Designing a nanobody against a DUF1488 domain protein

A tryptophan in a loop just past a helix is the landmark of this site, offering a broad aromatic surface among arginines, histidines and aspartates. The target is a DUF1488 domain-containing protein from Hyphomicrobiales, possibly just one domain of it. Every structure here is modelled, and every verdict on binding is a prediction from scoring that model, not a measurement.

Target sequence: MIIECFDGGIVRLTEPFDFRNFKLALHADANSETQGWKGITLLDDRDALVSIDLVPTLAGRPDDASWDRRYAEMVAKARQHGWIDAERQAIRAHIERAR

Starting nanobody: EVQLVESGGGLVQAGGSLRLSCAASGFTVSSYNMGWYRQAPGKQRVVVASIFSGGSTYYANSVKGRFTISRDNAKNTVYLQMNSLKPEDTAVYYCARLNPNSPFDVDSWGQGTQVTVSS

Computed backbone of the complex, before any changes:
């Protein structure tokens, strides 16, 4: 699934049924220095933290009865592989800079 | 032709130190997320430490403050400095190249190096 970040603090979820991938997409009009995305922390040029509790609140979250359980399963597996920041309760995401 | 070659394992007394090395070839370590995993006898292989391509790190709670992951980009090598070793750190240690977009996928494993900590 992809956490899509736009100018004006706008965040959307795309590819919500892809539980094998997790990345953050910064669109070309987004500027982290002059705007913030609630529940998202940019660690450096390549990695960000995305709050676990943020993702289910995003536009693009499916109205599918099983989605919340499958998302929780994805988070549990990510934790086993060290992709969870336990202090911030956040998922590490690779940053892709869209044009 | 991706290769990961671990070295530096051995027998050490409790409270001692070891430094593991993972020499990589076929790719640039700074362009990937890299990790150290371990597998104790009868247990599943679990993550110990990771260094992400941007330089940030992760440590399992059982090793925080005792273990340090680092890399030397000029030597294309990842290290695990293990201090204050305990018998429960006894395991085969594996170097891993991680998939940058997937929290579940290891792209490549090393062959492993044995670490044995005597009481």
């Amino acid at each position: 699934m992809i956490i899509e970040c736009f100018d004006g603090g706008i965040v959307r979820l795309t590819e919500p049924f892809d539980f094998r991938n997790f990345k953050l997409a910064l669109h070309a009009d987004a500027n982290s220095e002059t705007q913030g995305w609630k529940g998202i922390t940019l660690l450096d040029d390549r990695d960000a933290l995305v709050s676990i509790d943020l993702v289910p609140t995003l536009a693009g979250r499916p109205d599918d009865a099983s989605w919340d359980r499958r998302y929780a399963e994805m988070v549990a597996k990510a934790r086993q592989h060290g992709w969870i920041d336990a202090e911030r309760q956040a998922i590490r995401a690779h940053i892709e800079r869209a044009r | 032709e991706v290769q990961l070659v671990e070295s530096g394992g051995g027998l050490v007394q409790a409270g001692g130190s070891l430094r593991l090395s993972c020499a990589a070839s076929g790719f640039t370590v700074s362009s990937y997320n890299m990790g150290w995993y371990r597998q104790a006898p009868g247990k599943q292989r679990v993550v110990v430490a990771s260094i992400f391509s941007g330089g940030s790190t992760y440590y399992a709670n059982s090793v925080k403050g005792r273990f340090t992951i680092s890399r030397d980009n000029a030597k294309n090598t990842v290290y695990l400095q293990m201090n204050s070793l305990k018998p429960e750190d006894t395991a085969v240690y594996y170097c891993a190249r991680l998939n940058p977009n997937s929290p579940f996928d290891v792209d490549s494993w090393g062959q492993g190096t044995q670490v044995t900590v005597s009481s």

Numbering is sequential along each chain and follows no antibody scheme. In the starting model, the binder's F52 and P103 lie against that tryptophan, W83. In CDR3, N101 and S102 hydrogen-bond to the backbone of target F22 and R20 respectively, F104 leans on the helix, and D105 forms a salt bridge with R20. In CDR2, S56 hydrogen-bonds to target R92. From the framework, Y37 and V47 meet target H81, and Y58 covers target G82. Each trial mutates the running best, which is replaced only when a variant outranks it.

Trial 1 combines F52Y in CDR2 with P100R in CDR3 and ranks lower than the start. F52 normally rests on target W83 and R92, while P100 only grazes W83 and H94. The mutant cannot be placed reliably on the target, so there are no new contacts to inspect, and this trial cannot apportion the blame.

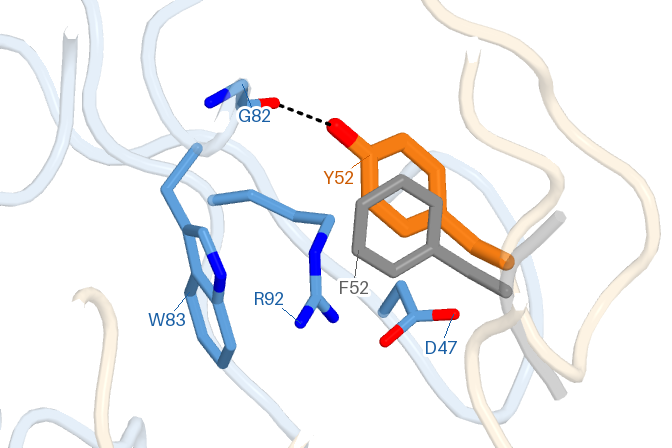
F52Y is shown with the old side chain in gray, the new one in orange, and target D47, G82, W83 and R92 in blue. The close-ups each come from a single predicted structure, whose polar contacts are dashed; the description keeps to bonds found in a majority of the models.

In trial 2, S56Y and N101F together decrease predicted affinity. Both replace small polar residues that make hydrogen bonds, S56 to target R92 and N101 through its backbone to target F22. Aromatic rings may crowd those close approaches, but the modelled complex is too uncertain to confirm it.

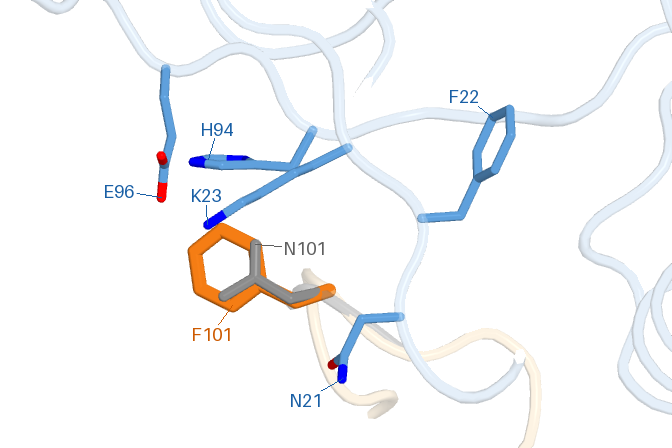
N101F is shown with target N21, F22, K23, H94 and E96.

Trial 3 makes F52Y alone, and it ranks far lower. No dependable binding mode emerges, although the only addition is a hydroxyl on the ring that sat against target W83 and R92. The likely reading is that this spot lacks either room or a hydrogen-bond partner for a polar tip.

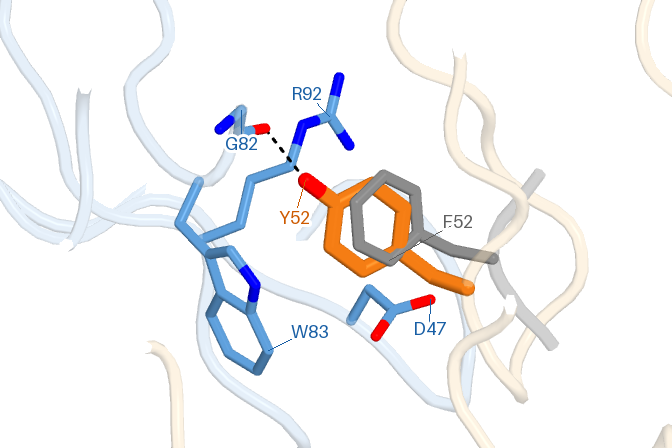
F52Y is shown among target D47, G82, W83 and R92.

Trial 4, N33Y in CDR1 with F52I, is inferior by the score. Where N33 hardly reached target W83, Y33 lies against it and hydrogen-bonds to target D47, and the binder's S53, P100 and N101 also gain contacts. However, I52 touches D47 in place of W83 and R92, and the bond from binder S56 to R92 disappears. The added contacts apparently do not repay those losses.

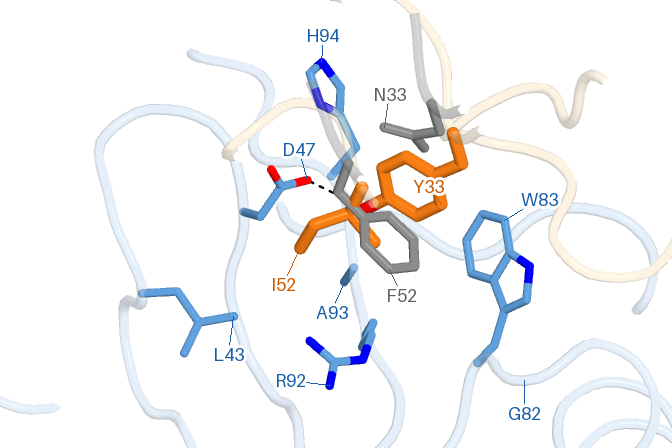
F52I and N33Y are shown near target D47, W83, R92 and H94.

With S53T and G54V in trial 5, predicted affinity decreases sharply. The original CDR2 residues skim target R46 and D47, with G54 also near D44, and the mutant finds no convincing placement. Glycine permits turn geometries that valine strains, which is one possible cause, though the pair does not isolate it.

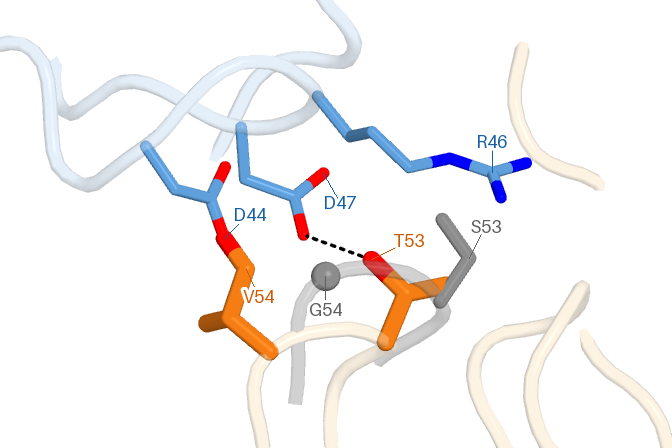
G54V and S53T are shown beside target D44, R46 and D47.

Trial 6 pairs G54H with D105Q and ranks lower. Histidine puts a ring near target D44, R46 and D47, where there was no side chain, and glutamine removes the charge that paired with target R20. Either could hurt, and the model gives no trustworthy geometry to separate them.

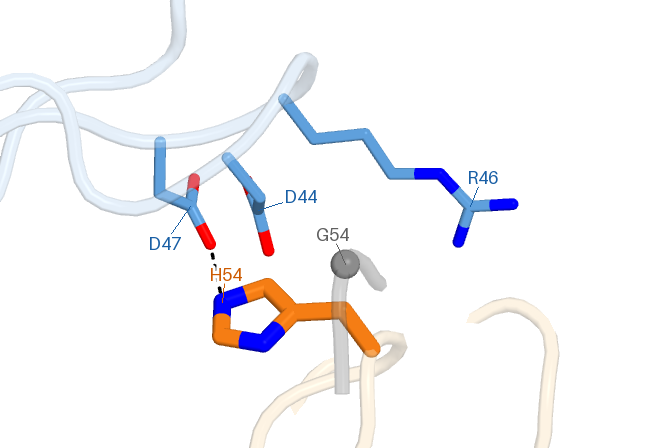
G54H is shown with target D44, R46 and D47.

S53H and F104E make trial 7 inferior by the score. F104 had spread across target R20, M74, K77 and A78, and the variant's position is unresolved. Glutamate might seem to suit arginine and lysine, but it could pay for sitting beside methionine and alanine. The larger residue at binder position 53 may also contribute.

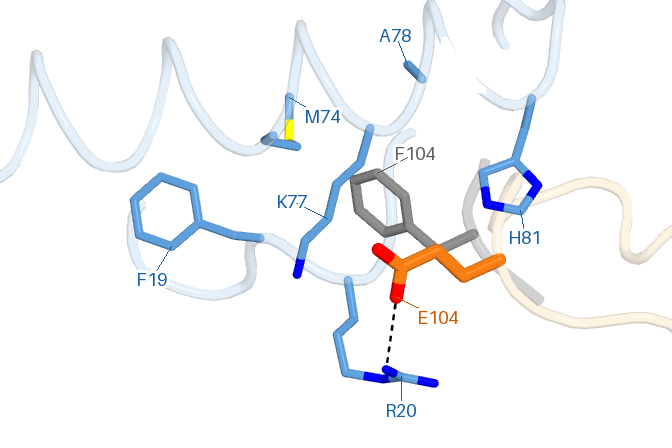
F104E is shown against target R20, M74, K77, A78 and H81.

Predicted affinity decreases in trial 8, which introduces only P103N. The proline nestled against target A78 and W83, whereas the asparagine variant has no well-defined fit. Proline offers a nonpolar ring and a constrained backbone, and a flexible polar residue plausibly gives up both advantages.

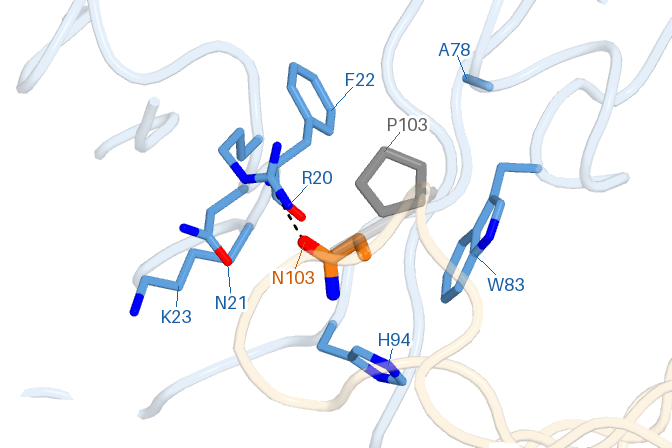
P103N is shown amid target R20, N21, F22, A78 and W83.

Trial 9 makes S53T alone and ranks higher. Serine only brushed target R46 and D47, but threonine settles against R46, presumably helped by its extra methyl group. In CDR3, P100 gains contact with target H94 and N101 with target K23. This result points to G54V, or the combination, as the trouble in trial 5. S53T is carried forward in the new running best.

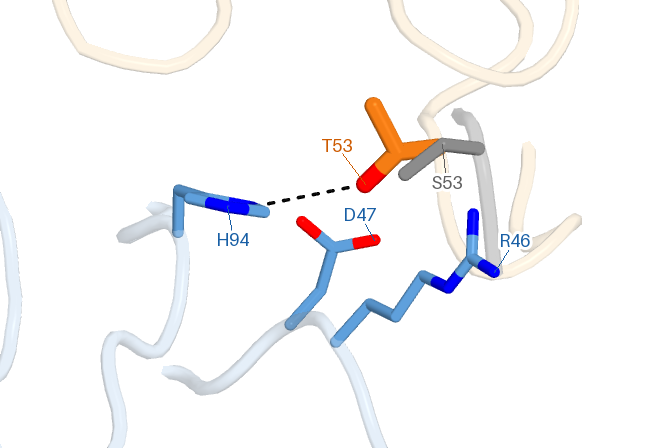
S53T is shown with target R46, D47 and H94.

Adding N33I and P103L in trial 10 gives a design inferior by the score. I33 closes in on target W83, and L103 keeps its contact there, reaches target F22 and M74, and makes backbone hydrogen bonds with R20 and W83. Meanwhile binder S102 loses its bond to the R20 backbone, and F104 leaves target F19. The CDR3 tip seems to be rearranged at a net cost.

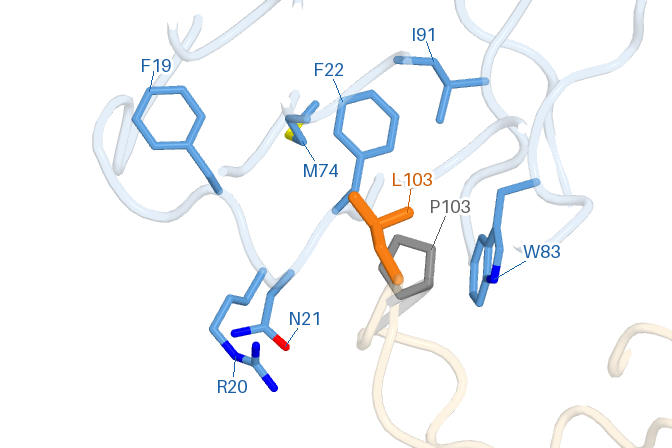
P103L is shown near target F19, R20, F22, M74 and W83.

Trial 11, D105E, ranks lower. The salt bridge to target R20 survives, and binder P103 even gains a backbone hydrogen bond to target W83, so the contacts do not explain the drop. Perhaps the longer, more flexible glutamate costs more to hold in place.

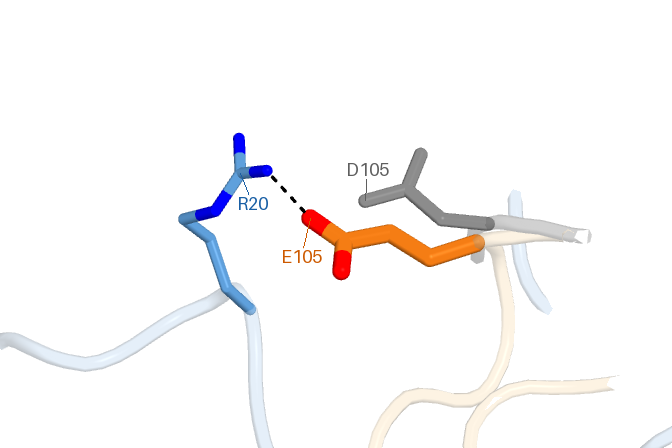
D105E is shown beside target R20.

T53H with N99V, in trial 12, brings a large decrease in predicted affinity. T53 had rested on target R46, while N99 in CDR3 lay at the fringe of W83, and the model cannot settle on an arrangement for the mutant. Histidine at 53 has now appeared in two lower-ranked designs, each time with another mutation, so its own effect is unknown.

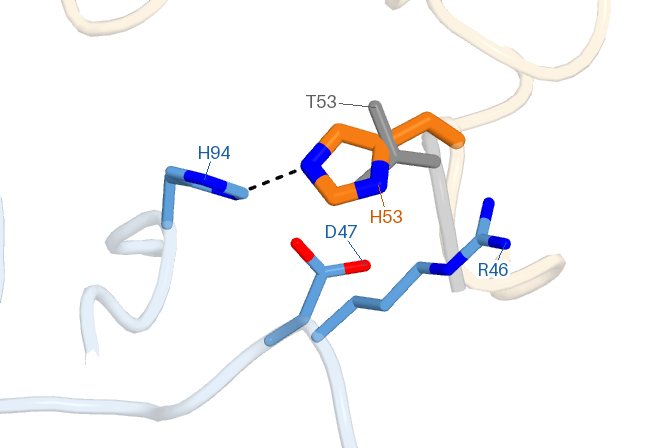
T53H is shown with target R46, D47 and H94.

Trial 13 introduces S56E and is far inferior by the score. Serine's hydrogen bond to target R92 could in principle become a salt bridge, yet no credible complex results. Target D44 and D47 are also close, so a longer, negative side chain may be repelled or simply may not fit.

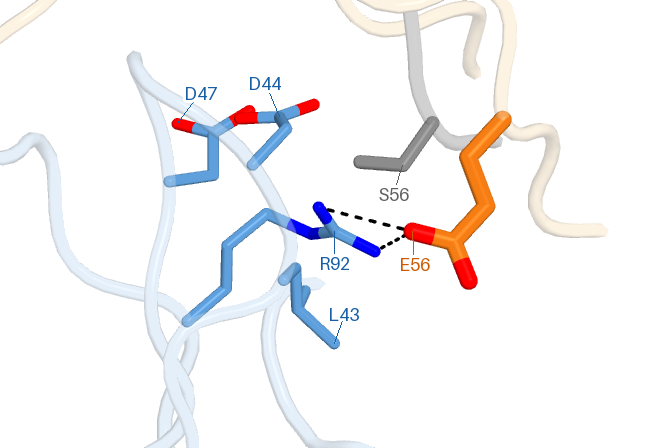
S56E is shown among target L43, D44, D47 and R92.

In trial 14, N101D and F104V increase predicted affinity. D101 retains the backbone hydrogen bond with target F22 and the contact with K23, where a negative charge may be welcome, although no salt bridge is seen. V104 gives up target F19, M74 and A78 but holds on to R20, K77 and a backbone hydrogen bond to H81. The large ring is thus dispensable in this combination, but neither mutation can be credited alone. Both join S53T in the running best.

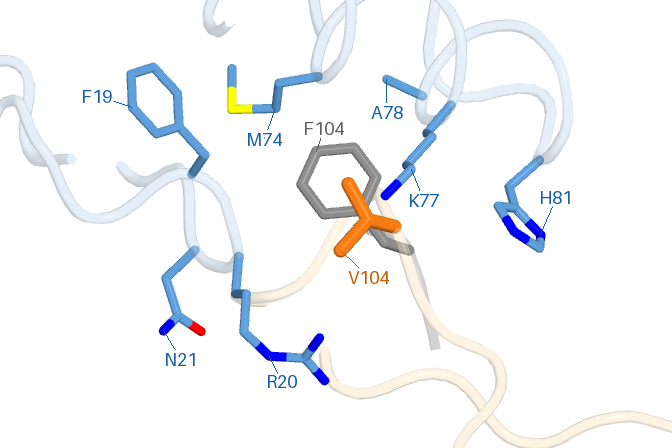
F104V is shown with target F19, R20, M74, K77, A78 and H81.

Trial 15 combines S56V with S102R and ranks far lower. V56 touches target L43 in place of bonding to R92, and R102 loses the hydrogen bond to the target R20 backbone, making only glancing contact with R20, N21 and W83. Trading these short polar links for bulk probably explains the fall, though each one's share is unclear.

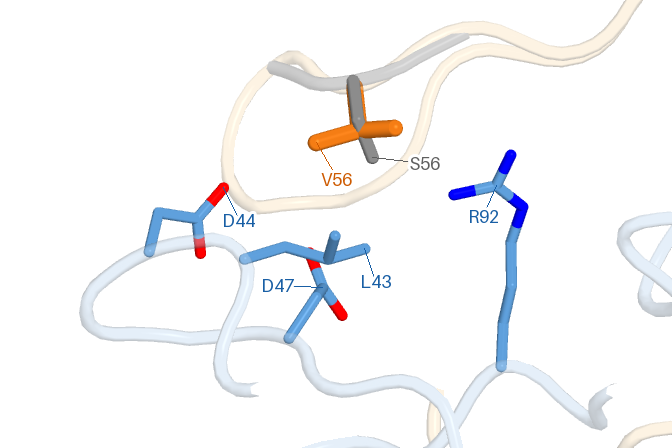
S56V is shown near target L43, D44, D47 and R92.

F52L, in trial 16, decreases predicted affinity. Leucine keeps contact with target R92 and picks up D47, but it leaves W83, and binder S56 loses its bond to R92. Much the same happened with isoleucine in trial 4, suggesting that the flat phenyl ring both reaches W83 and helps keep S56 aligned with its partner.

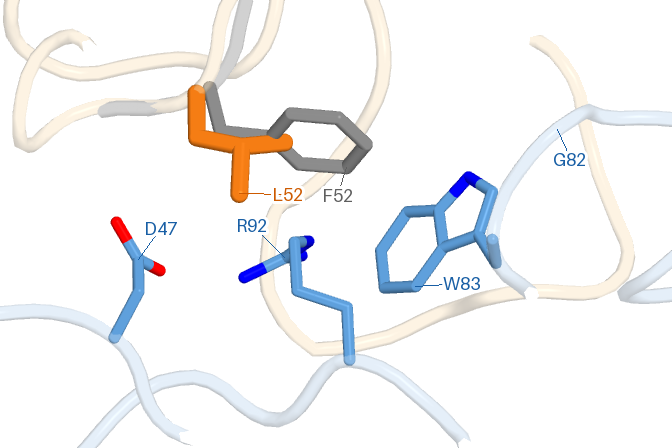
F52L is shown with target D47, G82, W83 and R92.

Trial 17, N99G with D105E, is inferior by the score. Position 99 stays marginal to target W83 and E105 still pairs with target R20, but binder P100 slips off target H94. Glycine may loosen CDR3, although D105E was already unfavorable by itself and could account for the result.

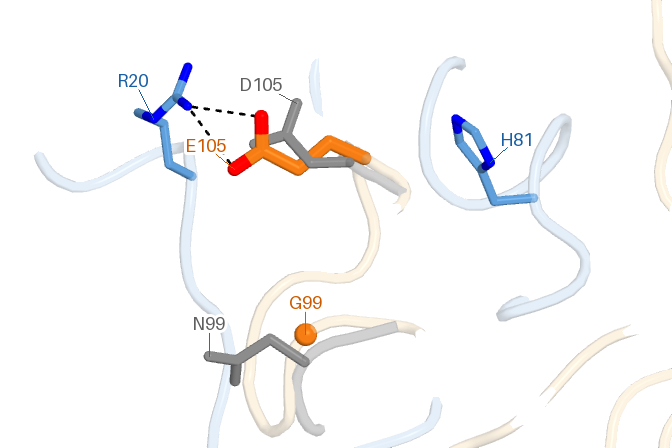
D105E and N99G are shown with target R20 and H81.

Trial 18 makes N33P and ranks higher. Proline, like asparagine, scarcely meets target W83. Elsewhere, framework Y37 gains a packing contact with target H81, and binder G54 loses a backbone hydrogen bond to target D47. Direct contacts at position 33 do not explain the gain, so the effect may be indirect, perhaps a stiffening of the end of CDR1. The mutation is kept.

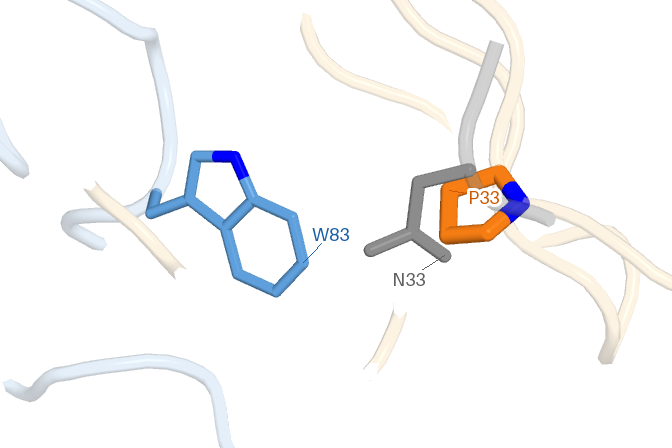
N33P is shown beside target W83.

The overall best design carries N33P, S53T, N101D and F104V. It ranks far higher than the start, and its interface is predicted with confidence.

Final sequence: EVQLVESGGGLVQAGGSLRLSCAASGFTVSSYPMGWYRQAPGKQRVVVASIFTGGSTYYANSVKGRFTISRDNAKNTVYLQMNSLKPEDTAVYYCARLNPDSPVDVDSWGQGTQVTVSS

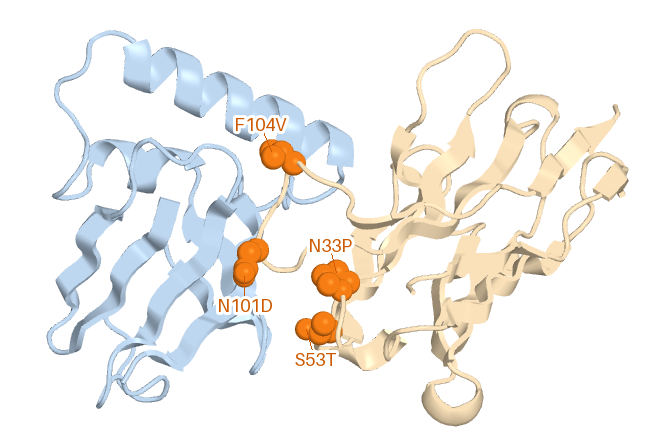
The whole final complex is shown with the target in pale blue, the binder in pale orange, and side chains that differ from the start as orange spheres.

The predictions favor a binder that surrounds target W83 with nonpolar side chains, here F52, L98 and P103. Phenylalanine at 52 outranks both tyrosine and leucine, and no replacement tried at 103 gives a better design than proline. They also favor keeping the short polar links, from binder S56 to target R92, from S102 to the R20 backbone, from the backbone of 101 to F22, and from D105 to R20, where aspartate is preferred over glutamate. Framework Y37, V47 and Y58 cover target H81 and G82 but were never varied.

The predicted gains come with compact side chains, namely proline at 33, threonine at 53, and aspartate at 101 together with valine at 104. The changes to avoid are a hydroxyl on the ring at 52, glutamate at 56 and asparagine at 103. On the weaker evidence of paired mutations, bulky residues at 54, 56 and 102 are disfavored too. Extra contacts alone do not raise predicted affinity here, and designs that gain them while losing the hydrogen bond from S56 or S102 rank lower.